Substitutions in a minibinder against glutaredoxin

The target is glutaredoxin from Rhodospirillales.

Target sequence: MKVEIYTKETCMFCHKAKAWFAEHNIPYEEKDVGTTAAFSAMQERVPGAKTVPQILIDGHVIGGWDNLSAYAEPILKKLRTAYPA

Starting binder sequence: SRSPAERFAALHERALRRARARGGTSFSARDERELWRFQRRHPREPSRLIERLSRRGDTPALLALLRLTIPQLPGASPRTVENAARAMVELLRD

Structure prediction before any mutation:
């Protein structure tokens, strides 16, 4: 089970999302979109994305921090099948 | 006497019934506001209902709830919201 987060350096909600995964000991791959090429690569994976963060779990686009926080309990339960507490 | 969990589920079921009576699965703006107000006051109830609907395999009800709980992104299209909701259904599938 793989967690990927598209981020920018000065992004408060990106920091909140990363902190949430770190707090629960869930590994994640951070993908910086500070260049035009990197942002375009994000848009190929997440059509229509205009903001960060964009969070993906096993390739499924969860969305941003608000989505992660709204779905936190079922997402964590699913992640725990791969990353036991 | 009903718990917050039962009240939220009832609001969601009523909103879904009304949407189906209109031939779809989109909540009215009024029903959306009622559900939003409730989840602001009871922030754990959306997650609990999502888990219950997923266990029951009630995909239409689950999608309707997920579409509501996905934040309104600037420029988000109905297709983008639908794709995110379906991604959550697939993620939560065993």
């Amino acid at each position: 089970m793989k967690v990927e987060i598209y981020t920018k350096e000065t992004c408060m909600f990106c920091h909140k999302a990363k902190a949430w995964f770190a707090e629960h000991n869930i590994p994640y791959e951070e993908k910086d979109v500070g260049t035009t090429a990197a942002f375009s690569a994000m848009q190929e994976r997440v059509p229509g994305a205009k903001t960060v963060p964009q969070i993906l779990i096993d390739g499924h686009v969860i969305g941003g921090w608000d989505n992660l926080s709204a779905y936190a309990e079922p997402i964590l339960k699913k992640l725990r099948t791969a990353y036991p507490a | 006497s009903r718990s917050p969990a039962e009240r939220f589920a009832a609001l969601h079921e009523r909103a879904l019934r009304r949407a189906r009576a209109r031939g779809g699965t989109s909540f009215s703006a009024r029903d959306e506001r009622e559900l939003w107000r409730f989840q602001r006051r009871h922030p754990r109830e959306p997650s609990r209902l999502i888990e219950r609907l997923s266990r029951r395999g009630d995909t239409p009800a689950l999608l309707a709830l997920l579409r509501l709980t996905i934040p309104q992104l600037p420029g988000a299209s109905p297709r983008t919201v639908e794709n995110a909701a379906r991604a959550m259904v697939e993620l939560l599938r065993d």

All structures and changes in binding described here come from a computational model's assessment of predicted interfaces, and none is measured.

1. The substitution D94Q leaves predicted binding essentially unchanged. Asp94, in the binder's terminal loop, only grazes target Lys78, whereas Gln94 makes a hydrogen bond to target Asp58 and a backbone hydrogen bond to Lys78. These bonds bring no evident benefit here, and the starting design remains the incumbent, the design on which the next candidate is built.

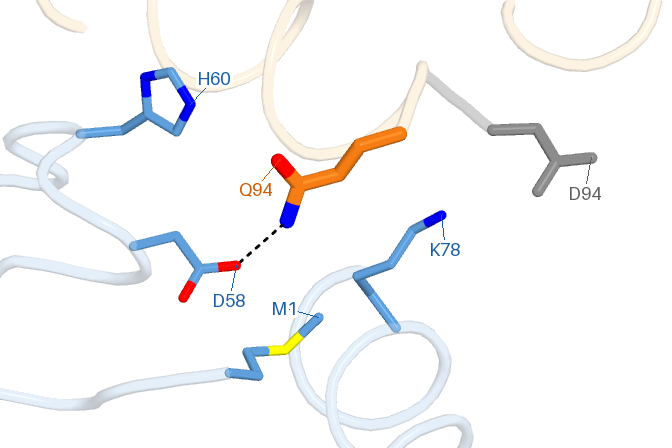
D94Q, with the old side chain in gray, the new one in orange, and target Met1, Asp58, His60 and Lys78 in blue. Throughout, dashed lines are the polar contacts of just the one model drawn; the text goes by what most predictions agree on, which may be fewer bonds.

2. M88F gives a poorer predicted binder and is set aside. Met88, in binder helix 5, lies against the hydrophobic target residues Ile62, Tyr71 and Ile75. With phenylalanine, the binder cannot be placed reliably, perhaps because a rigid ring fits this patch less readily than flexible methionine.

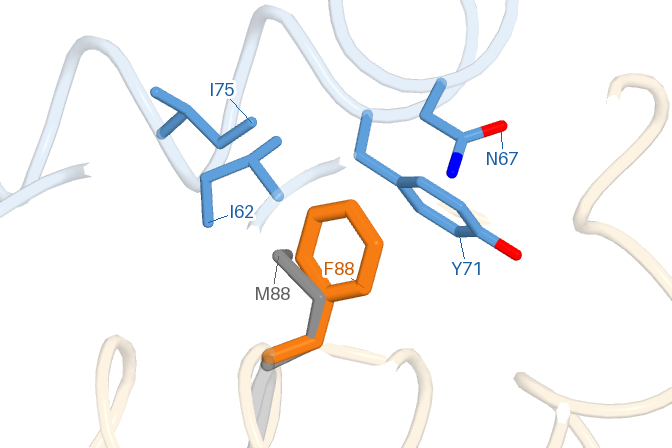
M88F beside target Ile62, Asn67, Tyr71 and Ile75.

3. With I70V, predicted binding is about unchanged, and the incumbent stays. Ile70 in binder helix 4 touches target Asn67 and Tyr71. The shorter valine keeps only the tyrosine contact, which suggests that reaching Asn67 from here adds little.

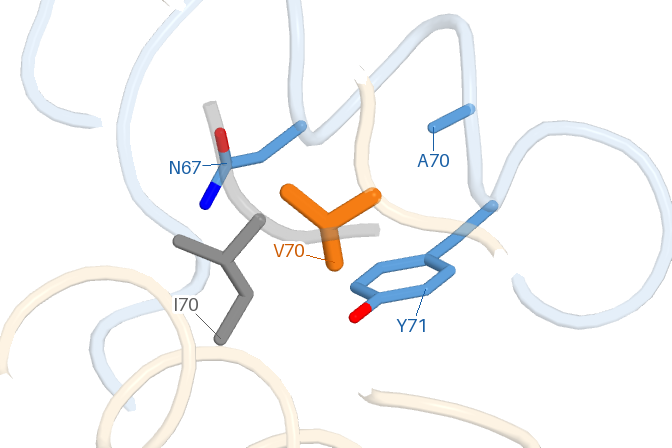
I70V with target Asn67, Ala70 and Tyr71.

4. R48K/L66K greatly reduces predicted binding and is discarded. Binder Arg48 has no stable target contact, while Leu66 in helix 4 rests against target Tyr71 and makes a backbone hydrogen bond to it. The candidate has no dependable bound structure. Putting a charge in place of leucine is a plausible cause, but the pair does not separate the two effects.

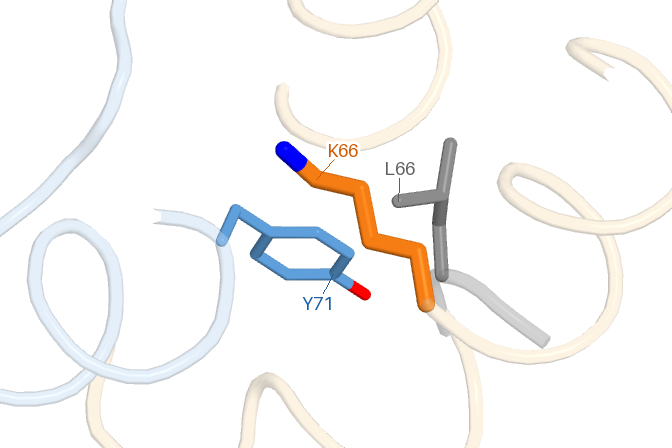
L66K next to target Tyr71.

5. E51I makes a much better predicted binder, which becomes the incumbent. Glu51 in binder helix 3 forms a salt bridge with target Lys77. Ile51 instead packs against target Glu73, Pro74 and Lys77, while binder Ser47 loses its contact with Glu73. The proline ring and the carbon stems of the charged residues offer a nonpolar surface, and covering it appears to be worth more than the ion pair.

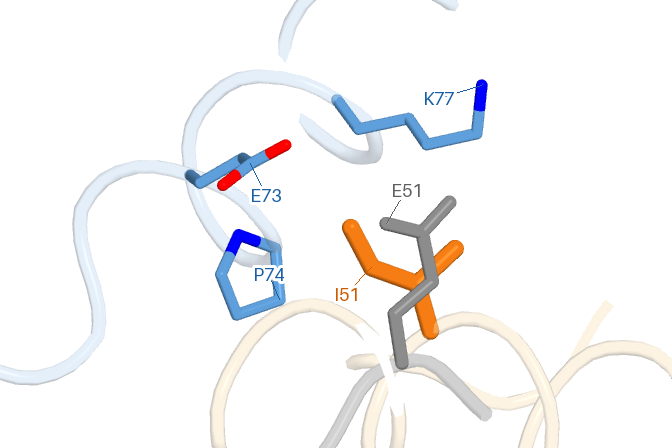
E51I with target Glu73, Pro74 and Lys77.

6. Predicted binding is reduced by I51L. Leucine still meets target Pro74 and Lys77 but misses Glu73, which binder Ser47 touches again. Since the two side chains are isomers, the difference probably lies in shape, with isoleucine's branch near the backbone fitting better. Ile51 is kept.

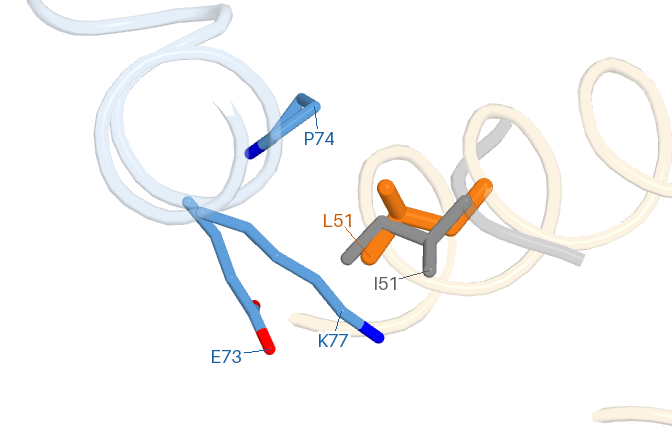
I51L with target Glu73, Pro74 and Lys77.

7. The S47V/L92Y candidate is a poorer predicted binder and is not retained. Binder Ser47 and Leu92 both touch target Pro74 in the incumbent. Val47 meets target Glu73 instead, and Tyr92 lies along target Lys78 and hydrogen bonds to the backbone of Pro74 and Lys78. The binder shifts, gaining some contacts but losing those of its Ile50 with target Tyr71 and its Ile51 with Glu73. This rearrangement may cost more than the new bonds return, though neither substitution can be singled out.

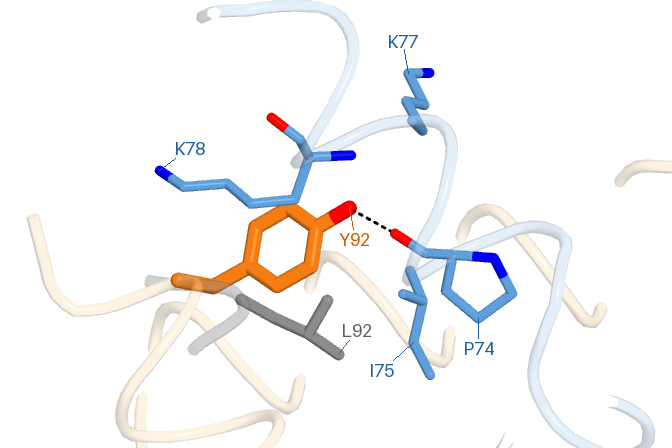
L92Y beside target Pro74, Ile75, Lys77 and Lys78.

8. L66P/E90D sharply reduces predicted binding, so the incumbent stands. Binder Leu66 contacts target Tyr71, and binder Glu90 contacts target His60, but the candidate yields no trustworthy complex. Proline could distort helix 4, and the shorter aspartate could fall short of the histidine. Either or both may be responsible.

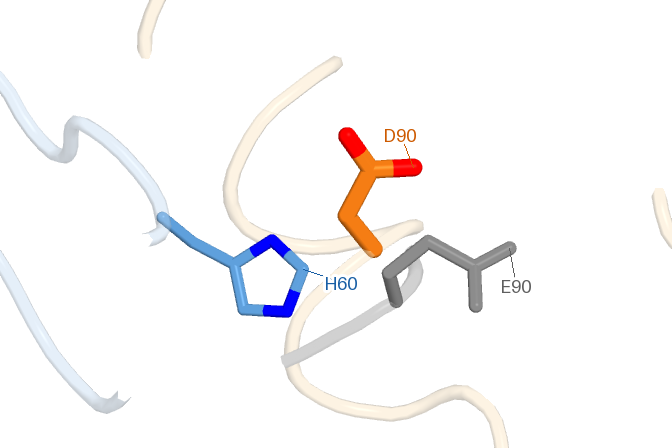
E90D next to target His60.

9. P71G/L91A produces a much poorer predicted binder and is dropped. In the incumbent, Pro71 of helix 4 meets target Asp66 and Asn67, and Leu91 of helix 5 meets target Ile57 and Lys78. With both side chains cut back, the binder's placement becomes uncertain. Glycine may loosen the helix, while alanine offers far less hydrophobic surface than leucine.

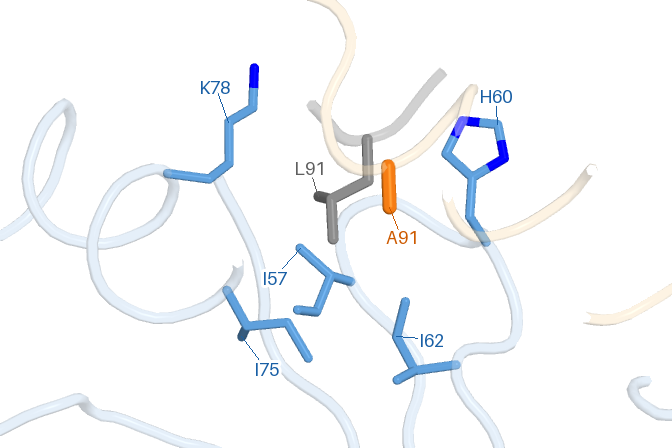
L91A among target Ile57, His60, Ile62, Ile75 and Lys78.

10. With S47D, predicted binding is greatly reduced. Ser47 in binder helix 3 touches target Pro74. Aspartate keeps that contact but also presses against target Glu73, bringing negative charges together. Repulsion is the likely explanation, and serine stays.

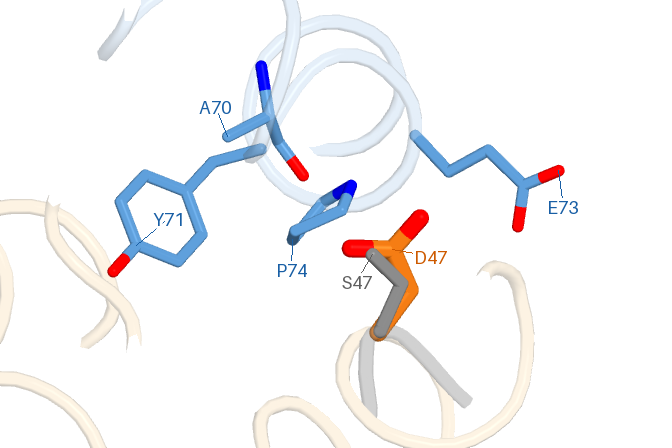
S47D with target Ala70, Tyr71, Glu73 and Pro74.

11. The L66Y candidate is a far poorer predicted binder. Binder Leu66 sits against target Tyr71, and replacing it with tyrosine leaves no reliable bound arrangement. The larger, more polar ring may not fit the space. This substitution shows that the position is sensitive by itself, as candidates 4 and 8 could only suggest, and leucine is retained.

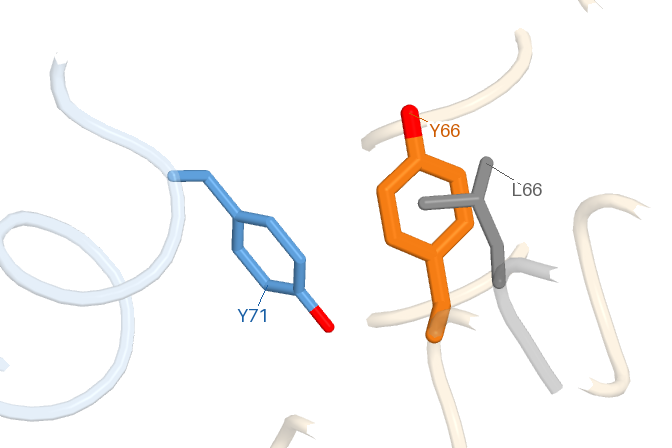
L66Y next to target Tyr71.

12. T69Q/R93M improves predicted binding, and both substitutions are carried forward. In binder helix 4, Gln69 keeps the packing of Thr69 against target Tyr71 but gives up its hydrogen bonds. In helix 5, Arg93 makes a backbone hydrogen bond to target Lys78, whereas Met93 has no lasting contact and binder Leu91 gains such a bond. Binder Ser47 replaces Ile51 against target Glu73, and binder Ile50 leaves Tyr71. These contacts do not explain the gain or show which substitution provides it.

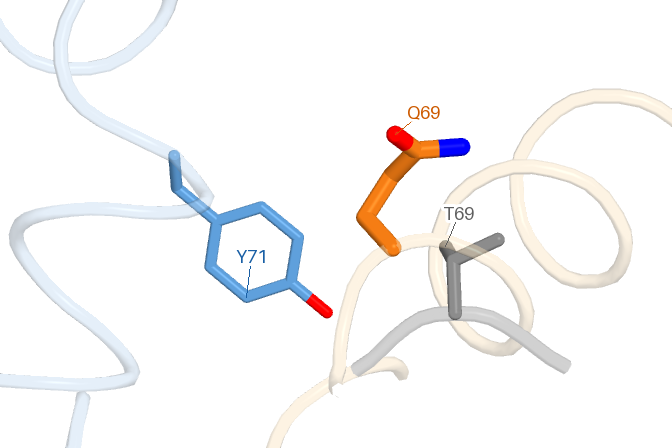
T69Q beside target Tyr71.

13. D94Q, made on this incumbent, gives a better predicted binder and is adopted. Binder Asp94 now sits close to the like charge of target Asp58. Neutral glutamine hydrogen bonds to target Asp58 and His60 and keeps the backbone bond to Lys78. Binder Leu91 loses its own bond to Lys78, and binder Ser47 gains contact with target Pro74. The contrast with candidate 1 probably arises because there is now a repulsion to relieve and a bond to His60 to gain.

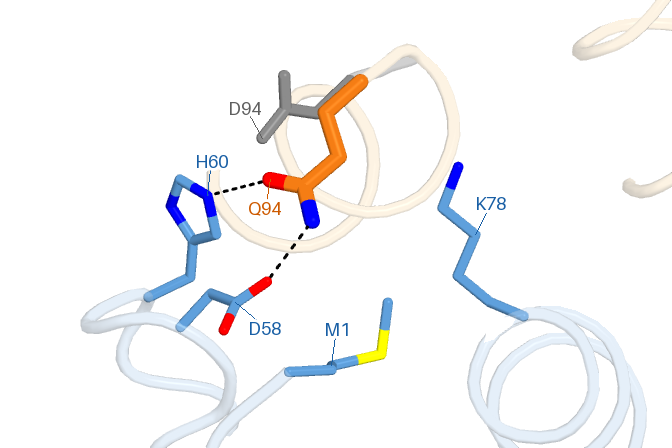
D94Q with target Met1, Asp58, His60 and Lys78.

14. Predicted binding is strongly reduced by Q94M. Methionine touches target Asp58 and preserves the backbone bond to Lys78, but the hydrogen bonds to Asp58 and His60 disappear, as does the contact of binder Leu91 with His60. This polar site seems to favor an amide over a nonpolar chain of similar size, and Gln94 stays.

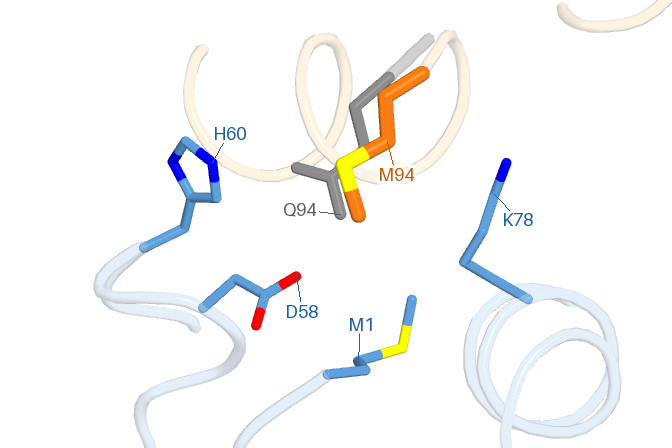
Q94M with target Met1, Asp58, His60 and Lys78.

15. A85M yields a much poorer predicted binder and is rejected. Ala85 in binder helix 5 just brushes target Tyr71, and methionine finds no consistent partner. Binder Met88 and Leu91 gain contact with target Ile62, while binder Ser47 and Leu73 part from target Pro74 and Asp66, respectively. The added bulk may disturb the binder's helices, but the contacts give no clear cause.

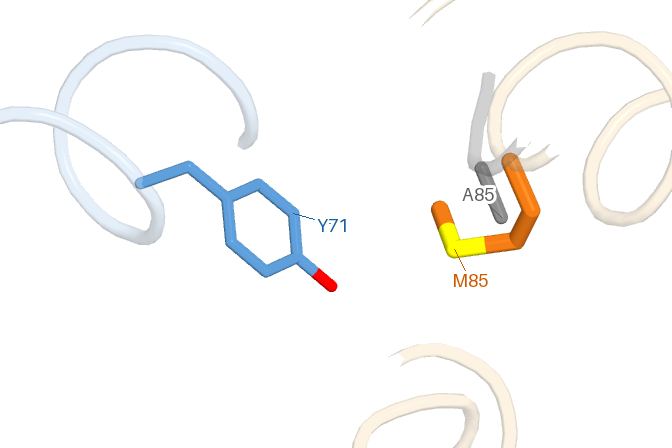
A85M near target Tyr71.

16. L91A alone greatly reduces predicted binding. Binder Leu91 spans target Ile57, His60 and Lys78, and with alanine no convincing complex forms in the model. A methyl group is presumably too small to cover this surface. That loss could suffice to explain candidate 9, and leucine is kept.

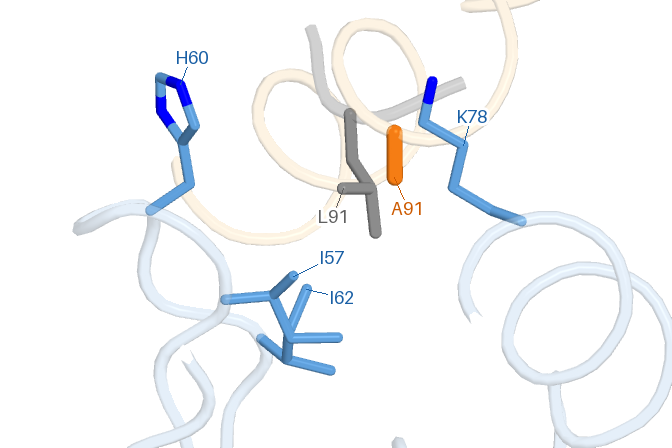
L91A among target Ile57, His60, Ile62 and Lys78.

17. With P71A, predicted binding is improved, and the candidate becomes the incumbent. Binder Pro71 by now has no persistent target contact, and neither does alanine. Elsewhere, binder Ile51, Leu73 and Pro74 gain contacts with target Glu73, Asn67 and Asp66, respectively, while binder Leu66 and Gln69 leave target Tyr71. The benefit seems indirect: removing proline may let helix 4 and the following loop settle differently.

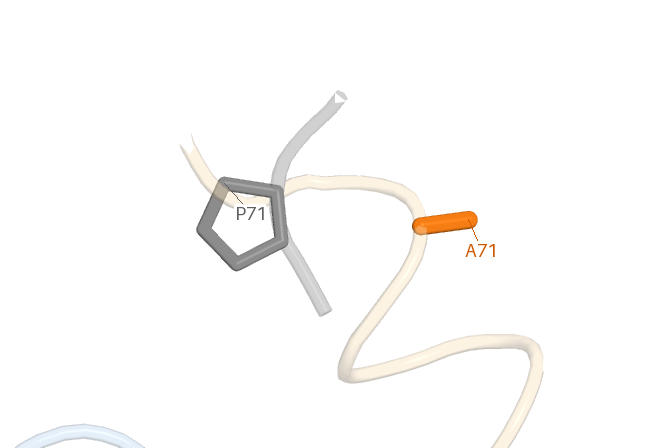
P71A, with the old binder laid onto the new pose and no target residue near enough to be drawn.

18. The M88F/L91I candidate is a far poorer predicted binder and is not kept. Phe88 retains methionine's contacts with target Ile62, Tyr71 and Ile75 and adds Asn67, while Ile91 holds target Ile57 and His60 but loses Lys78. Binder Ile50, Leu66 and Gln69 regain Tyr71, but binder Ser47 leaves target Pro74 and binder Gln94 loses its bond to His60. The new contacts apparently cannot offset a poorer fit along helix 5, though each substitution's share is unknown.

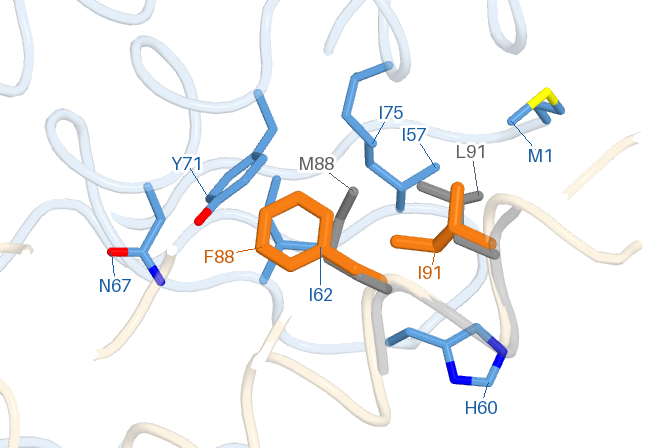
M88F/L91I with target residues including Ile57, His60, Ile62, Asn67, Tyr71 and Ile75.

19. M88K severely reduces predicted binding, and the incumbent remains. Binder Met88 covers target Ile62, Tyr71 and Ile75, whereas the lysine candidate has no well-defined position on the target. Lysine is also long and flexible, so the likely penalty is burying its charge against a hydrophobic patch.

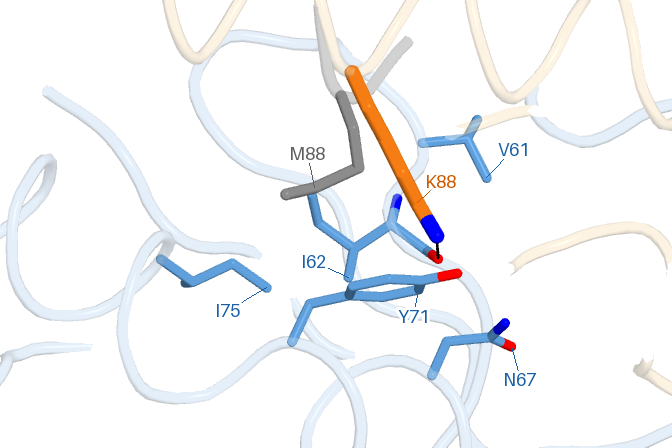
M88K beside target Val61, Ile62, Asn67, Tyr71 and Ile75.

The best design is candidate 17, which carries E51I/T69Q/P71A/R93M/D94Q. It is a much better predicted binder than the starting design, and its interface is modelled with confidence.

Final binder sequence: SRSPAERFAALHERALRRARARGGTSFSARDERELWRFQRRHPREPSRLIIRLSRRGDTPALLALLRLQIAQLPGASPRTVENAARAMVELLMQ

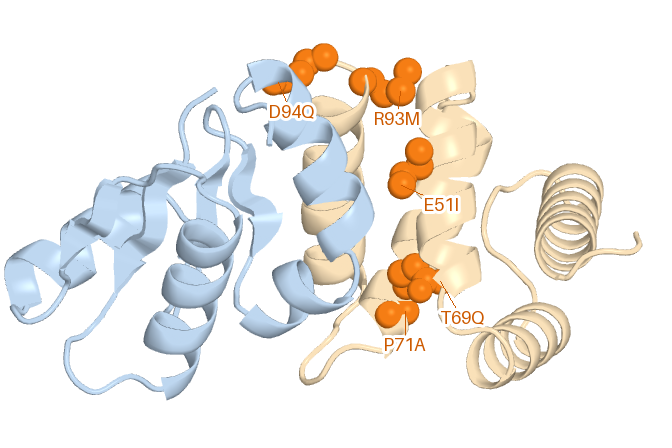
The whole final complex, with the target in pale blue, the binder in pale orange, and side chains that differ from the start as orange spheres.

The predictions favor a binder with closely fitted aliphatic side chains: flexible Met88 on target Ile62, Tyr71 and Ile75, Leu91 on target Ile57, His60 and Lys78, and branched Ile51 on target Glu73, Pro74 and Lys77. At the binder's end, in the later designs, they favor a neutral amide at position 94 that can hydrogen bond to target Asp58 and His60. They also favor keeping binder Ser47, Leu66 and Ala85, and placing alanine at position 71, although only the serine steadily touches the target in the final model. Binder Gln69 and Met93 are supported only as a pair.

The changes to avoid in the binder, according to the same predictions, are a negative charge at 47 beside target Glu73, a charge or aromatic ring at 88, a truncated side chain at 91, added bulk at 66 or 85, and a nonpolar replacement for the amide at 94.